The site on this IscA, an iron-sulfur cluster assembly protein from Halanaerobium, poses a mixed chemical problem. Two cysteine-bearing loops lie among charged and polar groups, while a segment near the C-terminus intersperses amides and acids with phenylalanine and leucine. A binder has to cover nonpolar surface without stranding the polar groups around it. Structures and changes in binding here are all predictions; none is measured.

Target sequence: MGLFDKIKSIFNGNGGSQSNLIDIYIEDDKCGNQMKLIFRKNYDIPKVYEDNREAAYEVKKVVVCDSCYNKIDLHLEFDKQYNIINQEVDQGKIIAKAEFENNQFLE

Starting nanobody, 117 residues: QVQLQESGGGLVQAGGSLRLSCKASGIIVRFTRMTWYRQAPGKERELVALIARKDYINTVDSVKGRFTISRDNVQNTVYLEMNNLKPEDTAVYYCNAPVQSRNADYWGQGTQVTVSS

Predicted starting complex, target first:
């Protein structure tokens, strides 16, 4: 149980609370390890200040795989509603939430 | 639901060999990072070897060249082949499967390996 799980439980509200978190799921190209990344809208996703850019927010992050220590370069751009409008991932790929949650199980 | 069952431990003379098995149910070993840990009496549990989804393998230096981790995706089983065993390899060996999507960390009950002089 890692720090990110503890942070997620602190920020996630129940009921009608609006989520301040964005979950991104990635897979490491080297070893295939799948990881959940949690970004806080107000702290982890800087605003884009250039006037002529389509993106309202962007994040650049190096993620170190906890299995093989491969470095995954992640660049995401978001619109004003925090929808992903552009993504670049080196040494890895973004995967769907359903793939992250179900890939280890036969149904 | 998810269960891990180790087998193959026992008493062996120094220089001998054992093959440990970890039979999994409720998860697919092919898609799971599977890890062997061991714990000697009075010591902390330590990682021995892991095998990741794309067959990436990491083995700790103290057993490198003597221990080999592998898996059989048809039998849904992970193995630890232990050769040239030494008394310091005496420990309970545990199979481990983290499942972050379920906020769960699954462990088997362990299998005792005892290496006599």
């Amino acid at each position: 149980m890692g720090l990110f799980d503890k942070i997620k439980s602190i920020f996630n509200g129940n009921g009608g609370s609006q989520s301040n978190l964005i979950d991104i799921y990635i897979e490491d190209d080297k070893c295939g390890n799948q990881m959940k990344l949690i970004f806080r809208k107000n702290y982890d996703i800087p605003k884009v200040y250039e006037d002529n850019r389509e993106a309202a927010y962007e994040v650049k992050k190096v993620v170190v795989c906890d299995s093989c220590y491969n470095k995954i370069d992640l660049h995401l751009e978001f619109d004003k509603q925090y929808n992903i409008i552009n993504q670049e991932v080196d040494q890895g790929k973004i995967i769907a939430k359903a793939e992250f949650e179900n890939n280890q199980f036969l149904e | 639901q998810v269960q891990l069952q180790e087998s193959g431990g026992g008493l062996v003379q120094a220089g001998g060999s054992l093959r440990l098995s970890c039979k999994a149910s409720g998860i697919i070993v092919r898609f799971t990072r599977m890890t062997w840990y061991r714990q000697a009496p009075g010591k902390e549990r330590e990682l021995v070897a892991l095998i990741a989804r794309k067959d990436y393998i990491n083995t700790v230096d103290s057993v490198k060249g003597r221990f080999t981790i592998s898996r059989d995706n048809v039998q849904n089983t992970v193995y630890l082949e232990m050769n040239n065993l030494k008394p310091e390899d005496t420990a309970v060996y545990y199979c481990n499967a983290p499942v972050q999507s379920r906020n769960a960390d699954y462990w088997g009950q362990g299998t005792q390996v005892t290496v006599s002089s």

Numbering is sequential along each chain, without an antibody scheme. Initially, the binder's CDR1 lies along target N103 to L106, its CDR2 meets target C31 and C68, and its CDR3 reaches target F100, E101 and F105. Each variant changes the binder and is compared with the baseline, the best design up to that point.

The first variant, P98→G, replaces a CDR3 proline that only grazes target Q104. It ranks far lower, and the model cannot place it reliably. So slight a contact hardly explains this; the ring probably restrains the loop in a way that flexible glycine cannot.

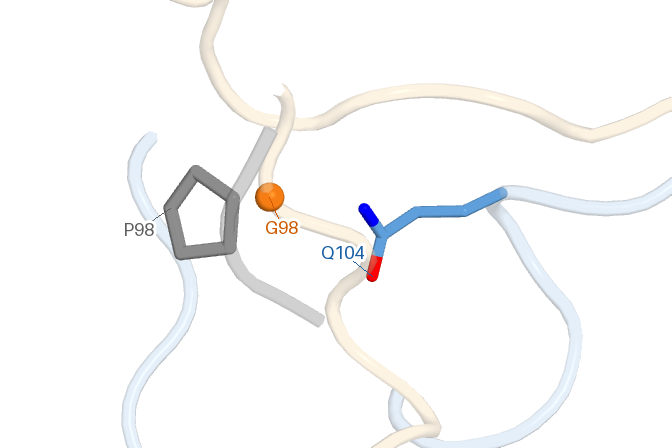
P98→G, overlaid on the earlier pose near target Q104, with the old side chain gray, the new one orange and target residues blue. The close-ups each come from a single predicted structure, whose polar contacts are dashed; some don't hold up in repeat predictions, and the text doesn't count them.

In CDR2, Y56→L exchanges a tyrosine that rests against target K30, C31 and C68. By the model, the variant is less likely to bind, and its position is uncertain. Leucine is hydrophobic but may lack the breadth to span both cysteine loops.

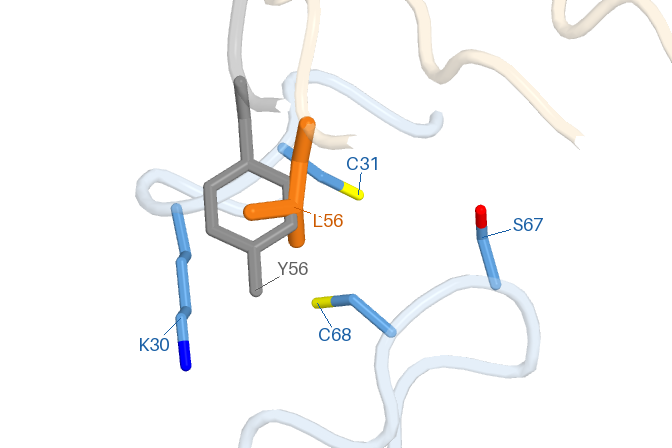
Y56→L with target K30, C31, S67 and C68.

N103→V alters a binder CDR3 residue with no persistent contact. This variant ranks higher and becomes the baseline. The valine also stays off the target, but binder Q100 gains hydrogen bonds to target Q34 and the F100 backbone, and binder N58 gains one to the target S67 backbone. Some CDR3 packing against target F100 and F105 is lost. The benefit seems indirect, perhaps a shift in the loop.

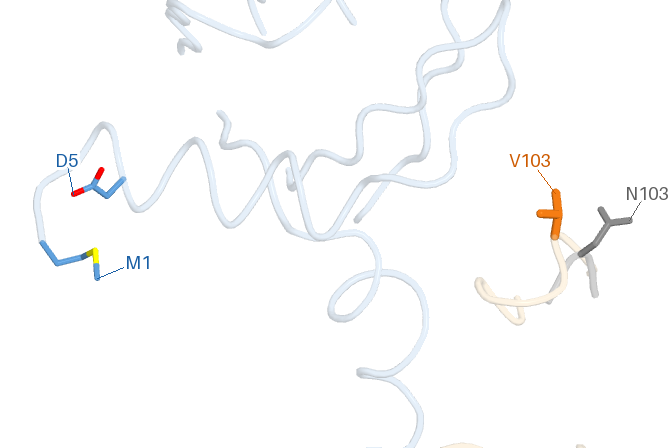
N103→V with target M1 and D5.

V103→N/Y106→I restores the asparagine and replaces a CDR3 tyrosine; neither outgoing residue touches the target consistently. The pair ranks higher again and is carried forward. Binder N103 brushes target K36, binder I106 stays clear, and binder Q100 adds packing against target Q104. Only Y106→I now separates this design from the start, so that change accounts for the net gain, possibly through CDR3 shape.

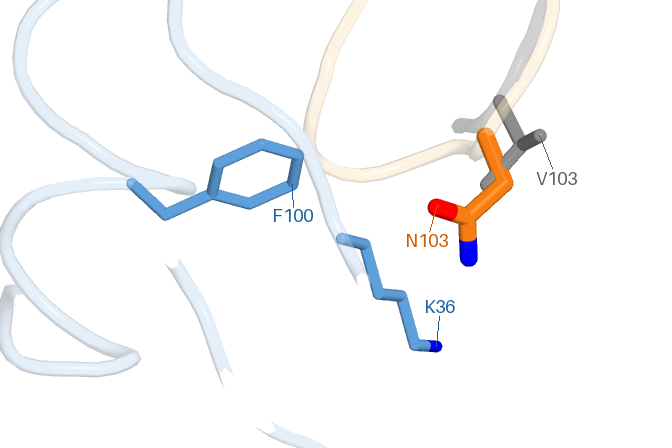
V103→N with target K36 and F100.

Y56→A cuts the tyrosine over target K30, C31 and C68 down to a methyl group. Predicted binding becomes far less likely, with no dependable placement. Alanine presumably leaves the cysteines uncovered.

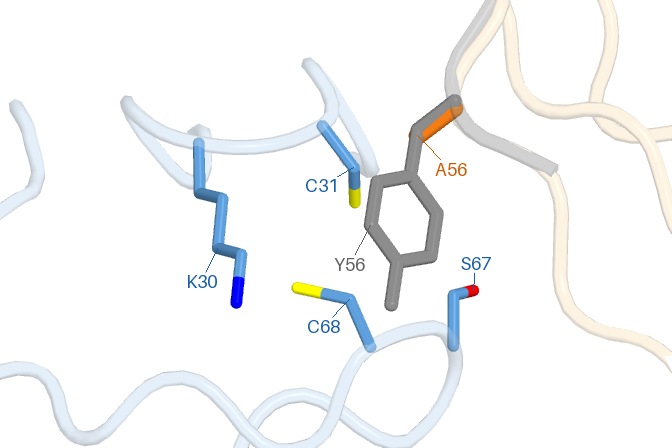
Y56→A on the earlier pose, with target K30, C31, S67 and C68.

F31→V shrinks a CDR1 residue in marginal contact with target N103, Q104 and L106. The ranking falls steeply, and no credible complex emerges. Those light contacts offer little explanation, though the ring may support CDR1 from within.

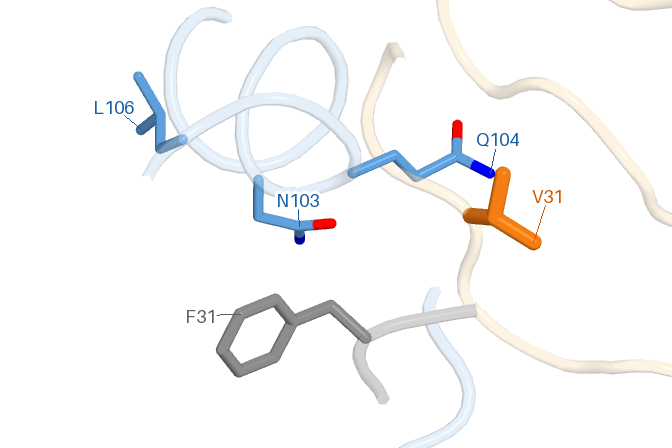
F31→V on the earlier pose, with target N103, Q104 and L106.

A52→Q lengthens a CDR2 residue that sits against target C31. The variant ranks about level and is not kept. Glutamine retains that contact and hydrogen-bonds to target N33 and S67, but binder R33 loses its bonds to the same two residues, and binder R53 loses a backbone bond to target C31. The new bonds appear simply to replace old ones.

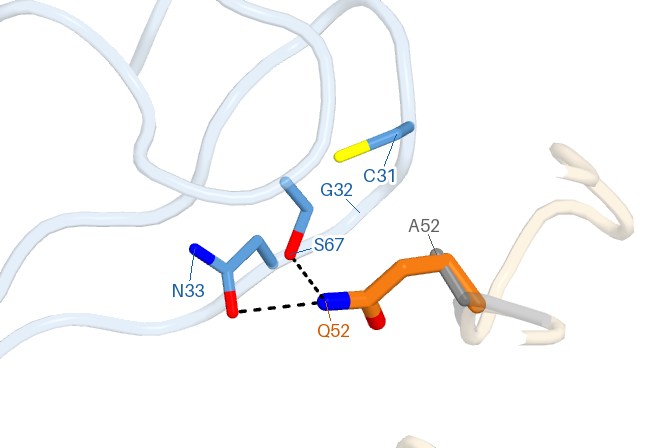
A52→Q with target C31, G32, N33 and S67.

Y56→N/S101→G replaces the tyrosine on the cysteine loops and a CDR3 serine that touches target E101. By the model, this pair is much less likely to bind, and its pose is unresolved. Loss of the ring could suffice, given the earlier variants, but a looser CDR3 may contribute.

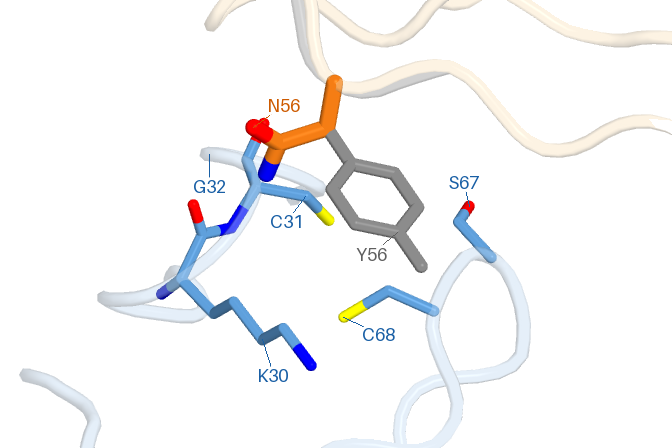
Y56→N on the earlier pose, with target K30, C31, G32, S67 and C68.

N103→S shortens the binder asparagine that brushes target K36. The ranking is essentially unchanged, and the baseline stands. Serine makes the same faint contact, consistent with a peripheral position.

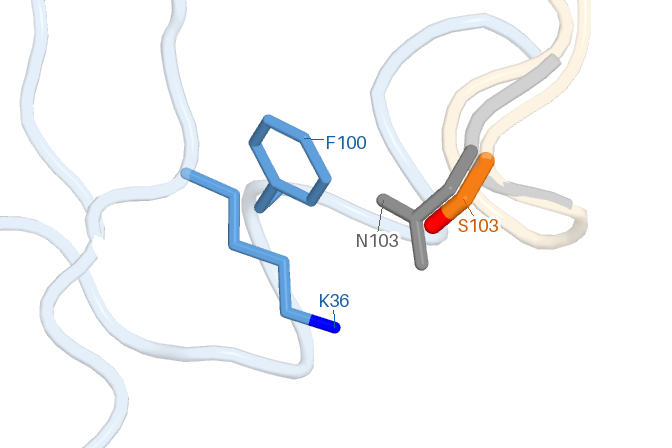
N103→S with target K36 and F100.

I28→R/F31→I changes two CDR1 residues. Binder I28 shares a backbone hydrogen bond with target Q104 and lies against Q104, F105 and E107, while binder F31 skims target N103, Q104 and L106. The variant ranks lower. Arginine keeps the backbone bond and adds bonds to the target N103 and F105 backbones, and the new isoleucine meets target N103 and Q104. Elsewhere, binder R33 loses its bond to target N33, and binder R53 loses its bond to target G32 and its contact with Q34. Gains along the C-terminal segment may come at the expense of the other patch.

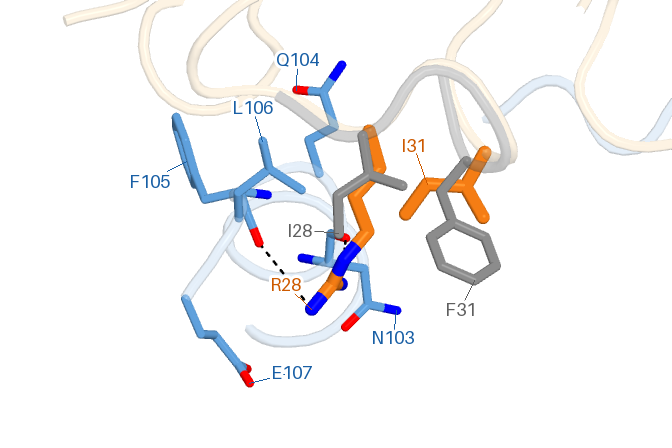
I28→R/F31→I with target N103, Q104, F105, L106 and E107.

Y56→D puts a carboxylate where the tyrosine contacts target K30, C31 and C68. It ranks far lower and cannot be positioned with confidence. Any attraction to the lysine seems unable to offset losing the ring and placing a charge against the cysteines.

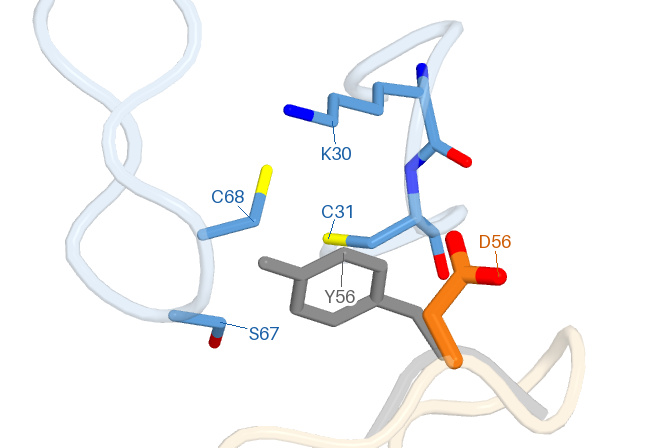
Y56→D on the earlier pose, with target K30, C31, S67 and C68.

L50→D replaces a CDR2 leucine that leans on target S67. The model finds binding less likely. Aspartate scarcely reaches the serine, and binder N58 loses its bond to that residue's backbone, although binder R33 now packs there. A partly buried charge near target D66 is a plausible cost.

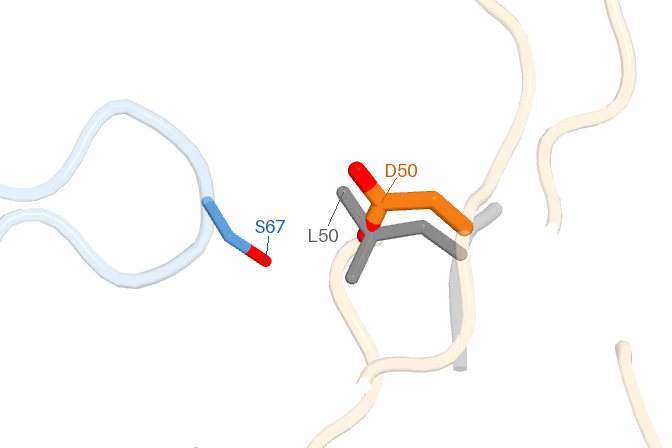
L50→D with target S67.

Y56→R offers a long, positive side chain in place of the ring on target K30, C31 and C68. A large drop in rank follows, without a trustworthy pose. Length alone apparently does not substitute for an aromatic face, and target K30 may repel the charge.

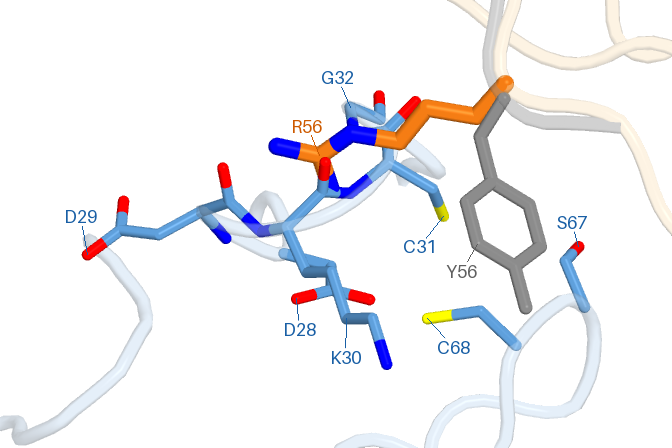
Y56→R on the earlier pose, with target D28 through G32, S67 and C68.

I27→F/V99→T/S101→R spans two loops. Binder I27 rests on target Q104 and F105, binder V99 grazes both, and binder S101 touches target E101. The combination ranks lower. Phenylalanine keeps only the F105 contact and threonine only a faint one with Q104, while arginine meets target E101 and F105 and hydrogen-bonds to N102. Binder Q100 also stops packing against target Q104. Thinner coverage of that glutamine may be responsible, but no single change can be blamed.

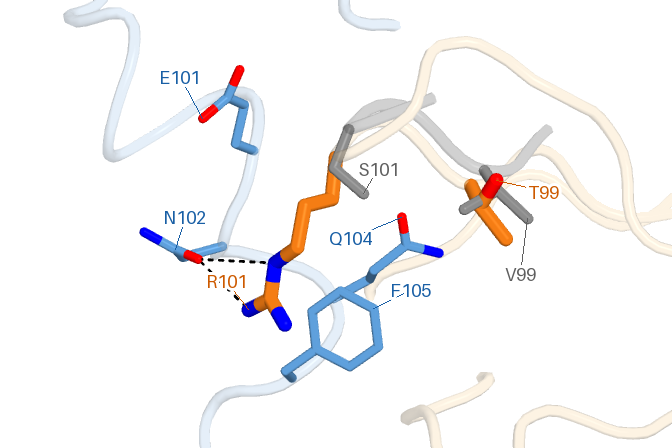
V99→T and S101→R with target E101, N102, Q104 and F105.

R33→P/A52→G/Q100→N touches all three CDRs. Binder R33 forms a salt bridge with target D66 and bonds to target N33 and S67, and binder A52 contacts target C31. Binder Q100 bonds to target Q34, F100 and Q104. This variant is far less likely to bind, by the model. Proline and glycine retain only glancing contacts, and the shorter asparagine keeps target F100 and Q104 but misses Q34. Binder N58 also loses its bond to target S67. The combined loss of polar contacts is a likely cause, and proline may distort the backbone too.

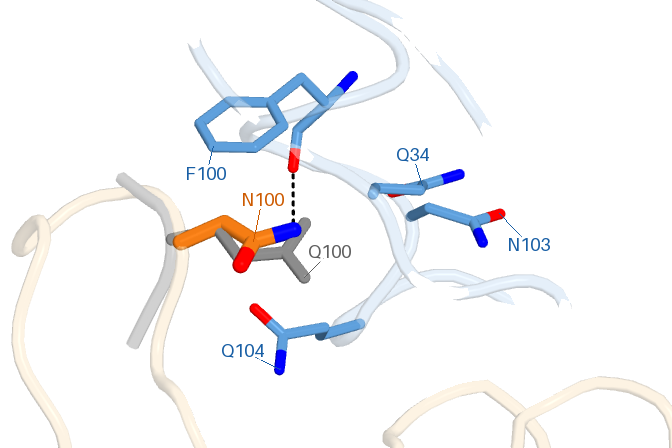
Q100→N with target Q34, F100, N103 and Q104.

R33→K/A52→Q/Y56→W replaces the arginine bonded to target N33, D66 and S67, the alanine on target C31, and the tyrosine on target K30, C31 and C68. It ranks higher and becomes the baseline. Glutamine hydrogen-bonds to target N33 and S67, tryptophan covers target C31, S67 and C68, and lysine only brushes S67. The D66 salt bridge disappears, as do the contacts of binder L50 and N58 with target S67 and the backbone bond from binder R53 to target C31. Since A52→Q alone is neutral, the gain seems to need at least one of its companions. Lysine may leave room for the glutamine, and the larger ring may cover the cysteines better.

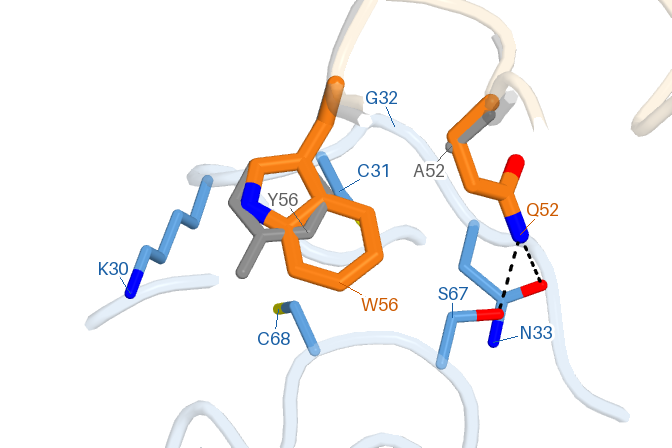
A52→Q and Y56→W with target K30, C31, G32, N33, S67 and C68.

S101→I makes the binder serine beside target E101 hydrophobic. Its rank is about the same, so the serine stays. Isoleucine adds contact with target F105, but extra packing here seems to be worth little.

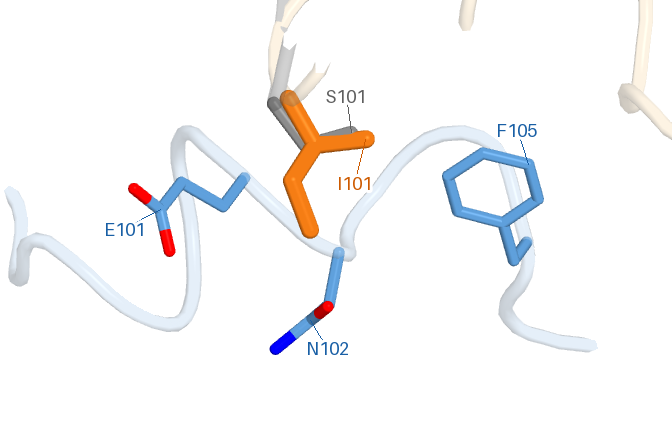
S101→I with target E101, N102 and F105.

Q52→Y/Q100→W puts aromatic rings in place of two binder glutamines, the first bonded to target N33 and S67 and the second to target Q34, F100 and Q104. The variant ranks far lower, with no reliable binding position. The rings probably crowd these polar sites and forfeit hydrogen bonds, though their effects cannot be separated.

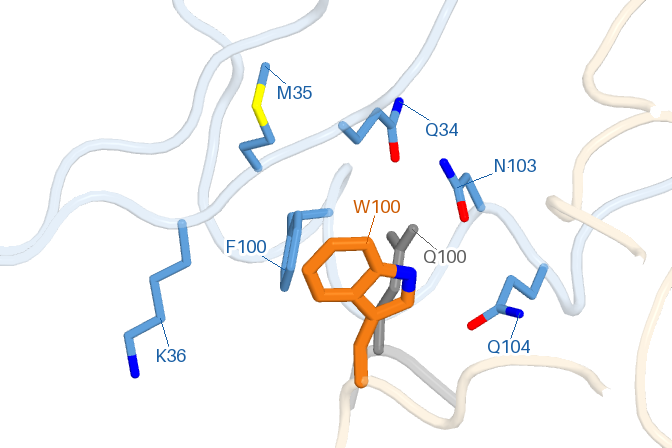
Q100→W on the earlier pose, with target Q34, M35, K36, F100, N103 and Q104.

The best design overall carries R33→K/A52→Q/Y56→W/Y106→I. It ranks far higher than the start, and its predicted interface is moderately confident.

Final sequence: QVQLQESGGGLVQAGGSLRLSCKASGIIVRFTKMTWYRQAPGKERELVALIQRKDWINTVDSVKGRFTISRDNVQNTVYLEMNNLKPEDTAVYYCNAPVQSRNADIWGQGTQVTVSS

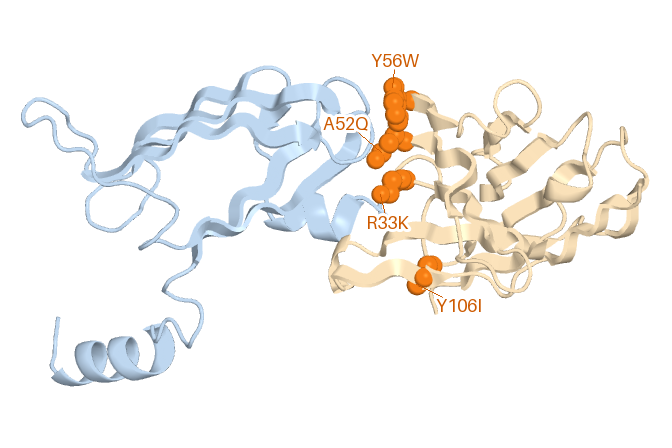
The final complex, with the target pale blue, the binder pale orange and side chains that differ from the start as orange spheres.

For this target, the predictions favor a broad aromatic ring, tyrosine or tryptophan, at binder position 56, over target C31 and C68. Beside it, binder Q52 bonds to target N33 and S67, a role favored in combination with binder K33 and W56. Binder R53, which pairs with target E27, and binder K54, which bonds to the target D29 and C31 backbones, complete this patch but remain untested.

On the C-terminal segment, the favored design lays binder I27 and I28 against target Q104 and F105, with binder T32 bonding to Q104. Binder Q100 has the reach and the amide to link target Q34 with F100 and Q104. Binder P98, F31 and I106 make little or no contact, yet are worth keeping, probably for loop shape. Binder positions 101 and 103 tolerate some variation.

The predictions argue against small, aliphatic or charged residues at binder position 56, an acid at 50, glycine at 98, valine at 31, and aromatic rings at 52 and 100 together. Added contacts alone are a poor guide, since several variants gain them without ranking higher.